Edits to a nanobody modelled against an HU domain-containing protein

The starting design was a 119-residue nanobody (VHH), modelled against a helical face and adjoining loop of an HU domain-containing protein from Bacteroidaceae. All structures and binding outcomes described here were computed, not measured.

Target sequence: MLNYKLSARQNPSDREAASKVYASVVSSGHLTMEMICANIERNSTATRGDVKGVALAFANGIAKSLANGNSVYLEDLGFFRVGIKSQGSETEKTVTAANITDKYINFQPKGKIAESRSAVTYNRVGQKTIKA

Starting binder sequence: QVQLVESGGGLVQAGGSLRLSCAASGIDANNYYMGWYRQAPGKERELVAGIILALGWTYYADSVKGRFTISRDNAKNTVYLQMNSLKPEDTAVYYCAALNLRDFNKKYWGQGTQVTVSS

Modelled complex:
């Protein structure tokens, strides 16, 4: 269940306009690698060491592949790639690696991870009612 | 029938090296993860290093990172653990394990091989 709360926000461009009420996510908590591994251990013959080893080998392999300039597609997890941000120059003769101002990792969920969105249900959590 | 046979253990002085082998039969490299575990007297069995056979992707425990190297030969269904710069705290029984990536209820262990590192 996805918890959400309501809050009023005033339009910063028009202080005389009535506030509008918006929904925002309230985290229910977070699961650590250790907690996930313990759950899988309880429900299988794999130990948490097995699960951790597999998971981190995947993470290491993805990281190494991305560092080498490859994209990585994992069917039910998603698509990983490296992107760059570049300053412009007037001609290609003046463009060097120094024009690259940032690099980032792009992730697109695919398969089961992308499908998890359709299983989300909502639960409103305690907040005072906000009058307009 | 899955069988795992470890070899290469023994007695070595601190700073020395050993290479462990785990020969597997009855596995398909495309579907298995293999790992080396160790258990020192009075301690729980711990993961040392692991490899996804199809991809060659690896994991190392922090205590061995930079000193140990796991590798594979898929044609021989064998994984290796090269152990360099050995310390007395590396003394343990080392076990090979295989885990089916399609079914985590299919896990197999070898018999173990003793590694003893003396001062």
């Amino acid at each position: 269940m996805l918890n959400y709360k309501l809050s009023a926000r005033q339009n910063p461009s028009d202080r005389e306009a009535a506030s509008k009420v918006y929904a925002s996510v309230v985290s229910s908590g977070h699961l650590t690698m250790e907690m996930i591994c313990a759950n899988i251990e309880r429900n299988s013959t794999a130990t948490r060491g097995d699960v951790k080893g597999v998971a981190l080998a995947f993470a290491n392999g993805i990281a190494k592949s991305l560092a080498n300039g490859n994209s990585v597609y994992l069917e039910d997890l998603g698509f990983f790639r490296v992107g760059i941000k570049s300053q412009g120059s007037e001609t290609e003769k003046t463009v060097t690696a120094a024009n690259i101002t940032d690099k980032y990792i792009n992730f697109q969920p695919k398969g089961k991870i992308a499908e998890s969105r359709s299983a989300v249900t909502y639960n409103r959590v305690g907040q005072k009612t906000i009058k307009a | 029938q899955v069988q795992l046979v470890e070899s290469g253990g023994g007695l070595v002085q601190a700073g020395g090296s050993l290479r462990l082998s785990c020969a597997a039969s009855g596995i398909d490299a495309n579907n298995y993860y293999m790992g080396w575990y160790r258990q020192a007297p009075g301690k729980e069995r711990e993961l040392v290093a692991g490899i996804i056979l199809a991809l060659g992707w690896t994991y190392y425990a922090d205590s061995v990172k930079g000193r140990f190297t796991i590798s594979r030969d898929n044609a021989k269904n064998t994984v290796y653990l090269q152990m360099n710069s050995l310390k007395p705290e590396d003394t343990a029984v080392y076990y090979c394990a295989a885990l089916n990536l399609r079914d985590f209820n299919k896990k197999y262990w070898g018999q173990g091989t003793q590694v003893t590192v003396s001062s």

Numbering is sequential along each chain and follows no antibody scheme. The binder's Tyr33 (CDR1) and Ile52, Trp57 and Tyr59 (CDR2) covered the target helix between Gly53 and Ile62. In CDR3, Phe104 and Asn105 met the target loop from Ser44 to Ala46. Between these patches, target Asp50 formed a salt bridge with binder Lys107 and hydrogen-bonded to framework Tyr37. This binder was the initial working design, and each new design was built from and compared with the working design of the time.

Design 1. F104S shortened a CDR3 residue whose ring lay against target Ile40, Ala46 and Val51 and whose backbone hydrogen-bonded to target Thr45 and Ala46. The result was a poorer predicted binder and was dropped. It could not be placed reliably on the target. Serine can offer the same backbone bonds, so the likely loss was the ring's cover of a hydrophobic patch.

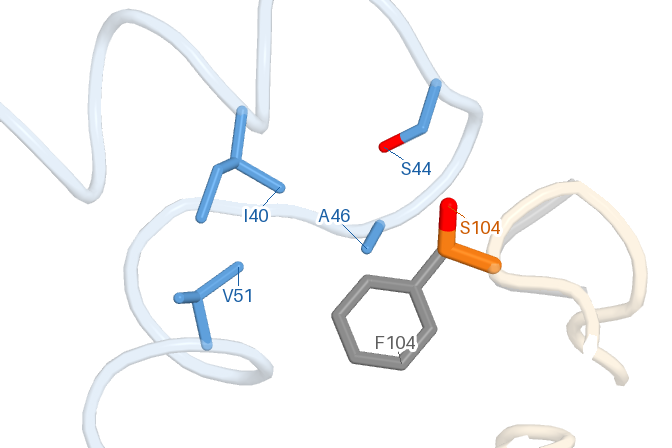
F104S beside target Ile40, Ala46 and Val51, with the old side chain gray, the new one orange and target residues blue, as in all close-ups. Throughout, dashed lines are the polar contacts of just the one model drawn; the text follows the consensus of the predictions, so the two can differ.

Design 2. L99Y/F104Y put tyrosines in CDR3, replacing Leu99, which touched target Ala46, and Phe104, which touched target Ile40, Ala46 and Val51. The calculation disfavored the pair, and neither edit was kept. No dependable pose emerged. Added bulk at position 99 or a hydroxyl in nonpolar surroundings at 104 could have been responsible.

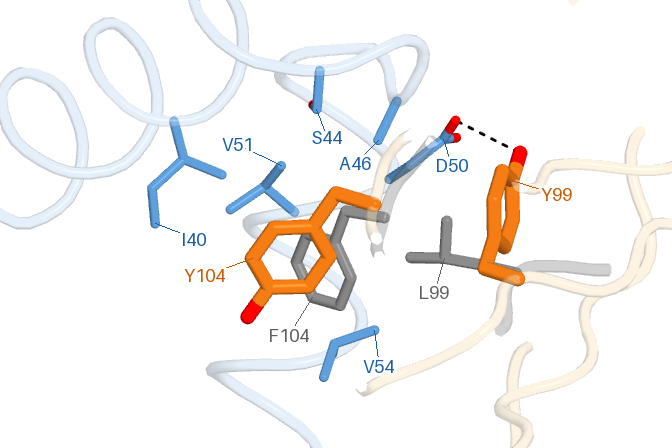
L99Y/F104Y with target Ile40, Ala46, Asp50, Val51 and Val54.

Design 3. K106T replaced a CDR3 lysine that only grazed target Thr45. This design underperformed in silico, leaving the starting sequence as the working design. Its position on the target was uncertain, and the lysine's marginal contact did not explain the result.

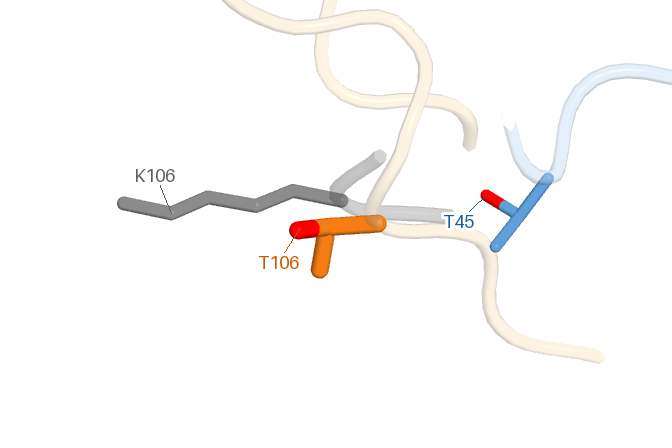
K106T beside target Thr45.

Design 4. N30D/Y33F/W57F altered CDR1 and CDR2. Asn30 had no persistent target contact, Tyr33 rested on target Gly53 and Val54, and Trp57 covered target Ala57, Phe58, Gly61 and Ile62. The combination was a better predicted binder and became the working design. Asp30 likewise had no steady partner, Phe33 kept the tyrosine's contacts, and Phe57 kept all of the tryptophan's except Ile62. Binder Leu55 now reached target Phe58, while binder Tyr37 lost its bond to the target Asp50 backbone and binder Leu99 eased away from target Ala46. Smaller, less polar rings may have seated better on this largely nonpolar helix face, but no single edit could be credited.

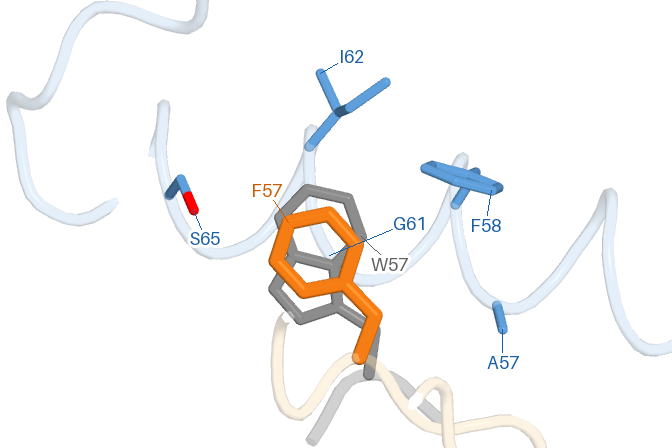
W57F with target Ala57, Phe58, Gly61 and Ile62.

Design 5. F57L exchanged the CDR2 ring lying over target Ala57, Phe58 and Gly61 for a branched aliphatic side chain. The edit was expected to hurt binding, so Phe57 stayed. The model gave no trustworthy placement. Alanine and glycine leave a shallow surface on a helix, which a flat ring probably covered better than leucine could.

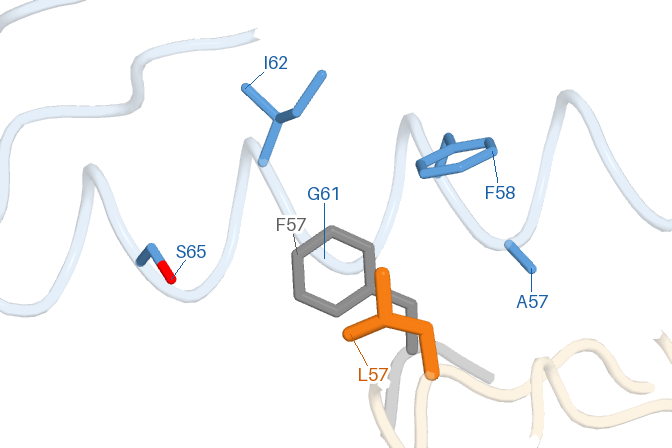
F57L with target Ala57, Phe58 and Gly61.

Design 6. T58V/Y59N changed neighboring CDR2 residues. The Thr58 backbone had hydrogen-bonded to target Asn60, and Tyr59 had lain along target Gly53, Leu56 and Ala57. Predicted binding was essentially unchanged, and the edits were not adopted. Val58 kept the backbone bond, which needs no particular side chain. Asn59 still touched target Leu56 and Ala57, lost Gly53 and gained a hydrogen bond to target Asn60, which may have offset the reduced packing.

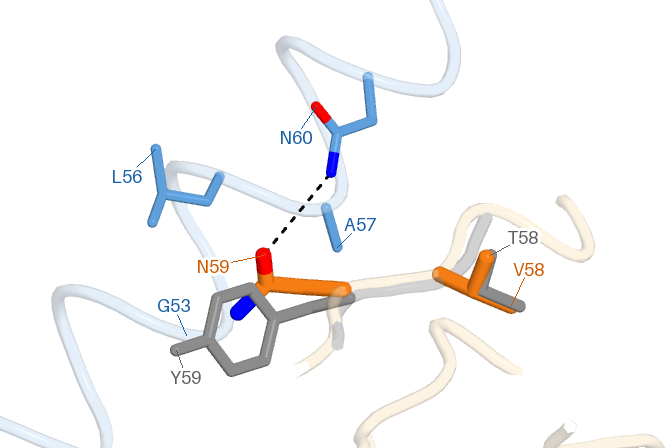
T58V/Y59N with target Gly53, Leu56, Ala57 and Asn60.

Design 7. K107Y replaced the CDR3 lysine that leaned on target Asp50 and formed a salt bridge with it. The design was disfavored by the calculation and set aside. Tyr107 touched target Ala46 and Asp50 and hydrogen-bonded to the latter. Binder Leu99 regained target Ala46, but binder Phe104 lost its backbone bond to that residue. A neutral hydrogen bond was probably an inadequate substitute for the charge pair, and the ring may also have disturbed CDR3.

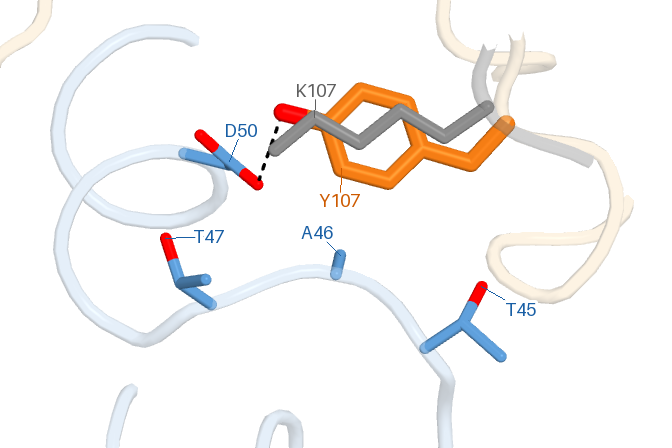
K107Y with target Thr45, Ala46, Thr47 and Asp50.

Design 8. L55F/F57Y/N105H edited both ends of the interface. In CDR2, Leu55 had touched target Phe58, and Phe57 target Ala57, Phe58 and Gly61. In CDR3, Asn105 had contacted target Ser44 and hydrogen-bonded to target Thr45. The combination underperformed in silico and was discarded. Its binding mode was unresolved. Losing the asparagine's bond to the target backbone was one plausible cause, inseparable here from the CDR2 changes.

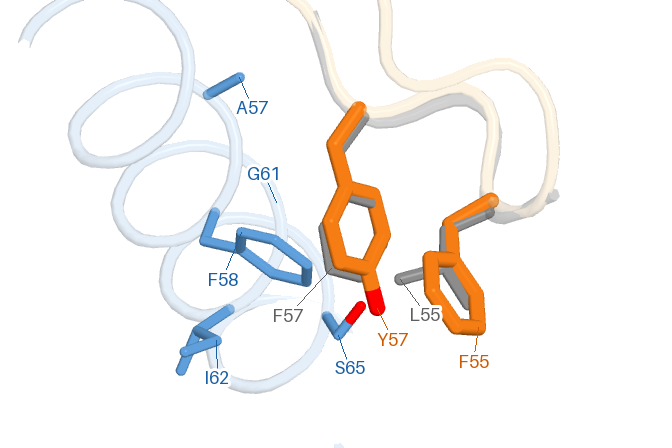
L55F/F57Y with target Ala57, Phe58, Gly61 and Ile62.

Design 9. I52F enlarged a CDR2 residue seated against target Ala57 and Phe58. This gave a poorer predicted binder, and Ile52 was retained. Phe52 kept those partners and added target Val54, but binder Leu55 lost target Phe58 and binder Phe57 lost target Ala57. Binder Asn105 also traded its contact with target Ser44 for a further hydrogen bond to Thr45. The larger ring seemed to gain contact by displacing its neighbors.

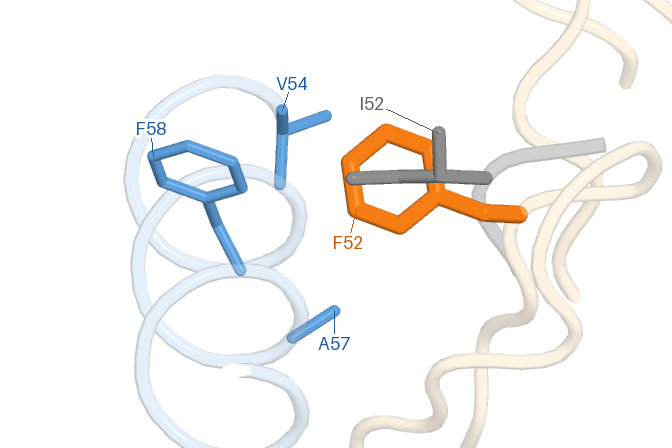
I52F with target Val54, Ala57 and Phe58.

Design 10. Y59Q/L99V/F104S replaced Tyr59, which lay along target Gly53, Leu56 and Ala57; Leu99, which skimmed target Ala46, Asp50 and Val54; and Phe104, which covered target Ile40, Ala46 and Val51. The calculation strongly disfavored this design, and it was dropped. No convincing complex was obtained. F104S had already been unfavorable alone, and removing a CDR2 ring as well may have deepened the loss.

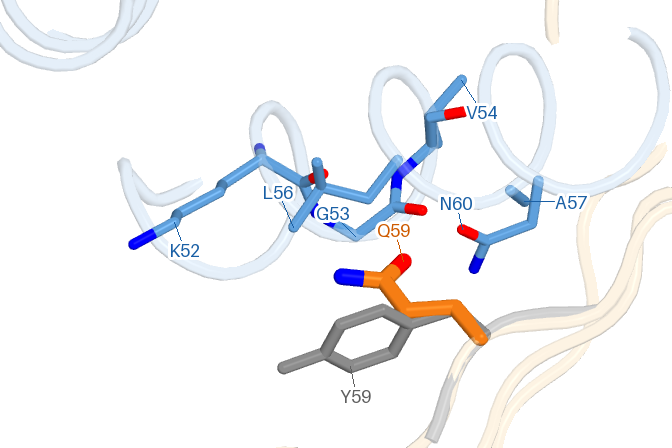
Y59Q, laid onto the working design's pose, with target Gly53, Leu56, Ala57 and Asn60.

Design 11. F33V/L55R/L99W changed a residue in each CDR. Phe33 had rested on target Gly53 and Val54, and Leu55 on target Phe58, while Leu99 had lightly brushed target Ala46, Asp50 and Val54. The outcome was a far poorer predicted binder, and none of the edits was carried forward. New contacts could not be assigned with confidence. Lost ring packing, a charge beside target Phe58 and crowding by tryptophan were all possible causes.

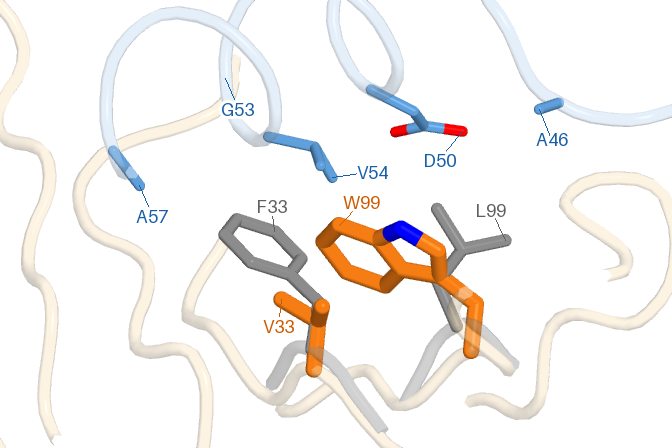
F33V/L99W, laid onto the working design's pose, with target Ala46, Asp50, Gly53 and Val54.

Design 12. F104Y, now made alone, added a hydroxyl to the CDR3 ring that met target Ile40, Ala46 and Val51. It underperformed in silico, so Phe104 remained. Tyr104 preserved the backbone hydrogen bonds and the contact with target Ile40, but exchanged packing against target Ala46 and Val51 for Ser44. Binder Leu99 picked up target Ala46. The hydroxyl probably suited the hydrophobic patch poorly and drew the ring toward a more polar neighbor.

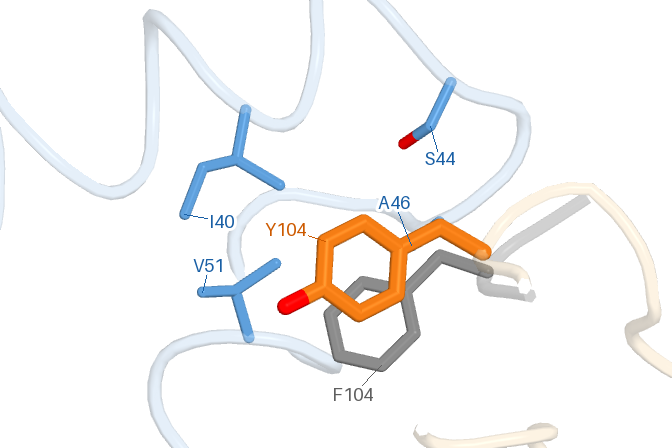
F104Y with target Ile40, Ser44, Ala46 and Val51.

Design 13. I52Y/N105L/K107E replaced Ile52, which touched target Ala57 and Phe58; Asn105, which engaged target Ser44 and Thr45; and Lys107, the salt-bridge partner of target Asp50. Together the edits were expected to hurt binding greatly, and they were rejected. The model did not settle on a clear pose. Glutamate would be expected to repel target Asp50, leucine cannot make side-chain hydrogen bonds, and tyrosine may have crowded position 52, although their separate shares were unknown.

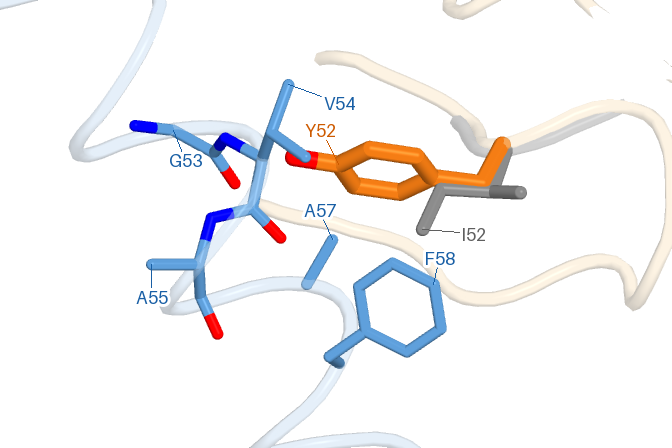
I52Y, laid onto the working design's pose, with target Val54, Ala57 and Phe58.

Design 14. L55Y replaced the CDR2 leucine that touched target Phe58. The calculation favored the edit, which joined N30D/Y33F/W57F in the working design. Tyr55 kept target Phe58 and also reached Leu74 on a target strand. The longer aromatic side chain probably extended the hydrophobic contact beyond the helix. Phenylalanine had been tried here only alongside other edits, in design 8, so the hydroxyl's role remained open.

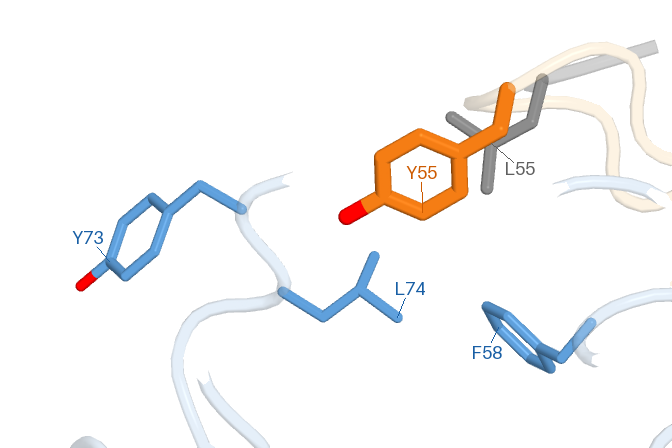
L55Y with target Phe58, Tyr73 and Leu74.

Design 15. M34V/L101H changed Met34 in CDR1, which had no lasting target contact, and Leu101 in CDR3, which touched target Val54. The pair outperformed the working design in silico, and both edits were carried forward. Val34 made no steady contact either, while His101 lay against target Phe58. Elsewhere, binder Arg102 formed a salt bridge with target Asp76, binder Leu99 met target Asp50, and binder Phe104 added target Val54. A resettling of CDR3 may have accounted for the gain, but neither edit was tested alone.

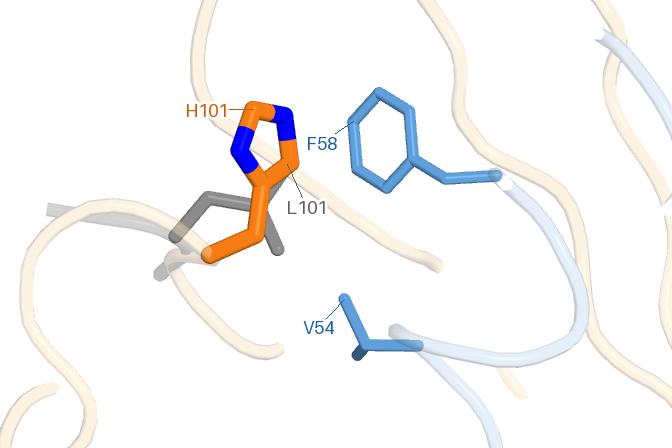
L101H with target Val54 and Phe58.

Design 16. Y55V/F57Y/N105Q replaced Tyr55, which spanned target Phe58 and Leu74; Phe57, by then resting on target Phe58 and Gly61; and Asn105, which engaged target Ser44 and Thr45. This was a poorer predicted binder and was not kept. Val55 had no steady target contact, whereas Tyr57 added target Ala57. Gln105 hydrogen-bonded to the backbone of target Asn43 instead of that of Thr45, keeping its other contacts. Binder Leu99 and His101 gained target Ala46 and Val54, respectively, and binder Phe104 gained a backbone-to-backbone bond with target Thr45. Losing the Tyr55 packing may have outweighed these additions.

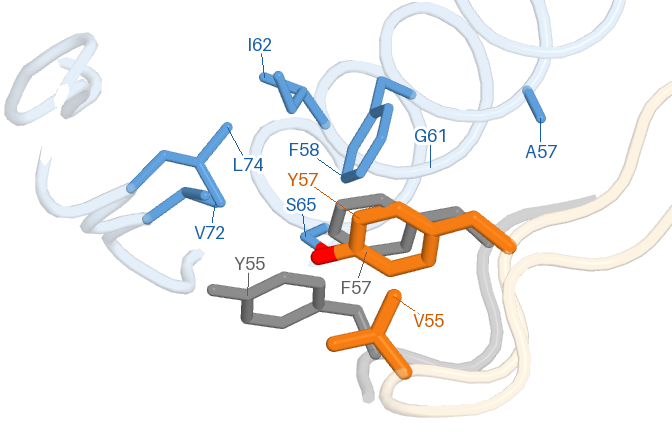
Y55V/F57Y with target Ala57, Phe58, Gly61 and Leu74.

Design 17. F33S/F57P removed the CDR1 ring on target Gly53 and Val54 and the CDR2 ring on target Phe58 and Gly61. The design underperformed by a wide margin in silico, and the working design stood. No reliable arrangement was found. The edits probably stripped nonpolar cover from the helix, and proline may also have distorted the CDR2 backbone.

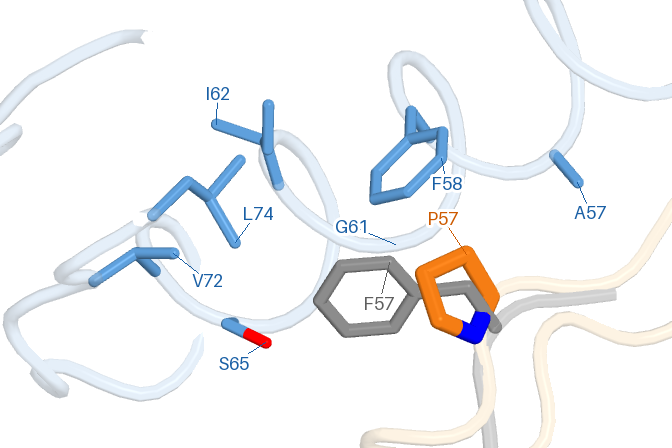
F57P, laid onto the working design's pose, with target Ala57, Phe58 and Gly61.

Design 15, carrying N30D/Y33F/M34V/L55Y/W57F/L101H, was the best overall. It was a far better predicted binder than the starting design, and its interface was modelled with moderate confidence.

Final binder sequence: QVQLVESGGGLVQAGGSLRLSCAASGIDADNYFVGWYRQAPGKERELVAGIILAYGFTYYADSVKGRFTISRDNAKNTVYLQMNSLKPEDTAVYYCAALNHRDFNKKYWGQGTQVTVSS

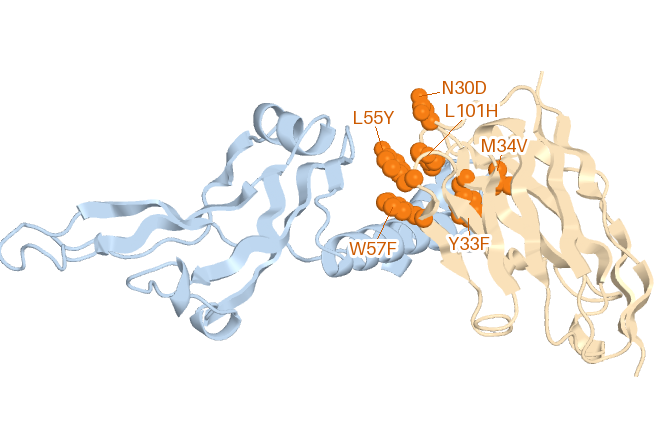
The whole final complex, with the target pale blue, the binder pale orange and side chains that differ from the start shown as orange spheres.

Against this target, the predictions favored nonpolar cover of the helix from Gly53 to Gly61. In the binder, that meant flat rings at 33 and 57, a compact isoleucine at 52, and a tyrosine at 55 long enough to reach target Leu74. At the other end they favored Phe104 against target Ile40, Ala46 and Val51, and a positive Lys107 opposite target Asp50. The best model also paired binder Asn105 with target Thr45, binder His101 with target Phe58, and binder Arg102 with target Asp76, although these contributions were never isolated. Binder positions 58 and 59 tolerated a joint change to valine and asparagine.

The predictions disfavored shrinking or hydroxylating Phe104, placing leucine at 57, enlarging Ile52 to a ring, and giving up the Lys107 salt bridge. The largest losses came from combined edits that removed interface rings or reversed that charge. Added contacts were generally not expected to help when they cost the binder its established hydrophobic packing or charge pairing.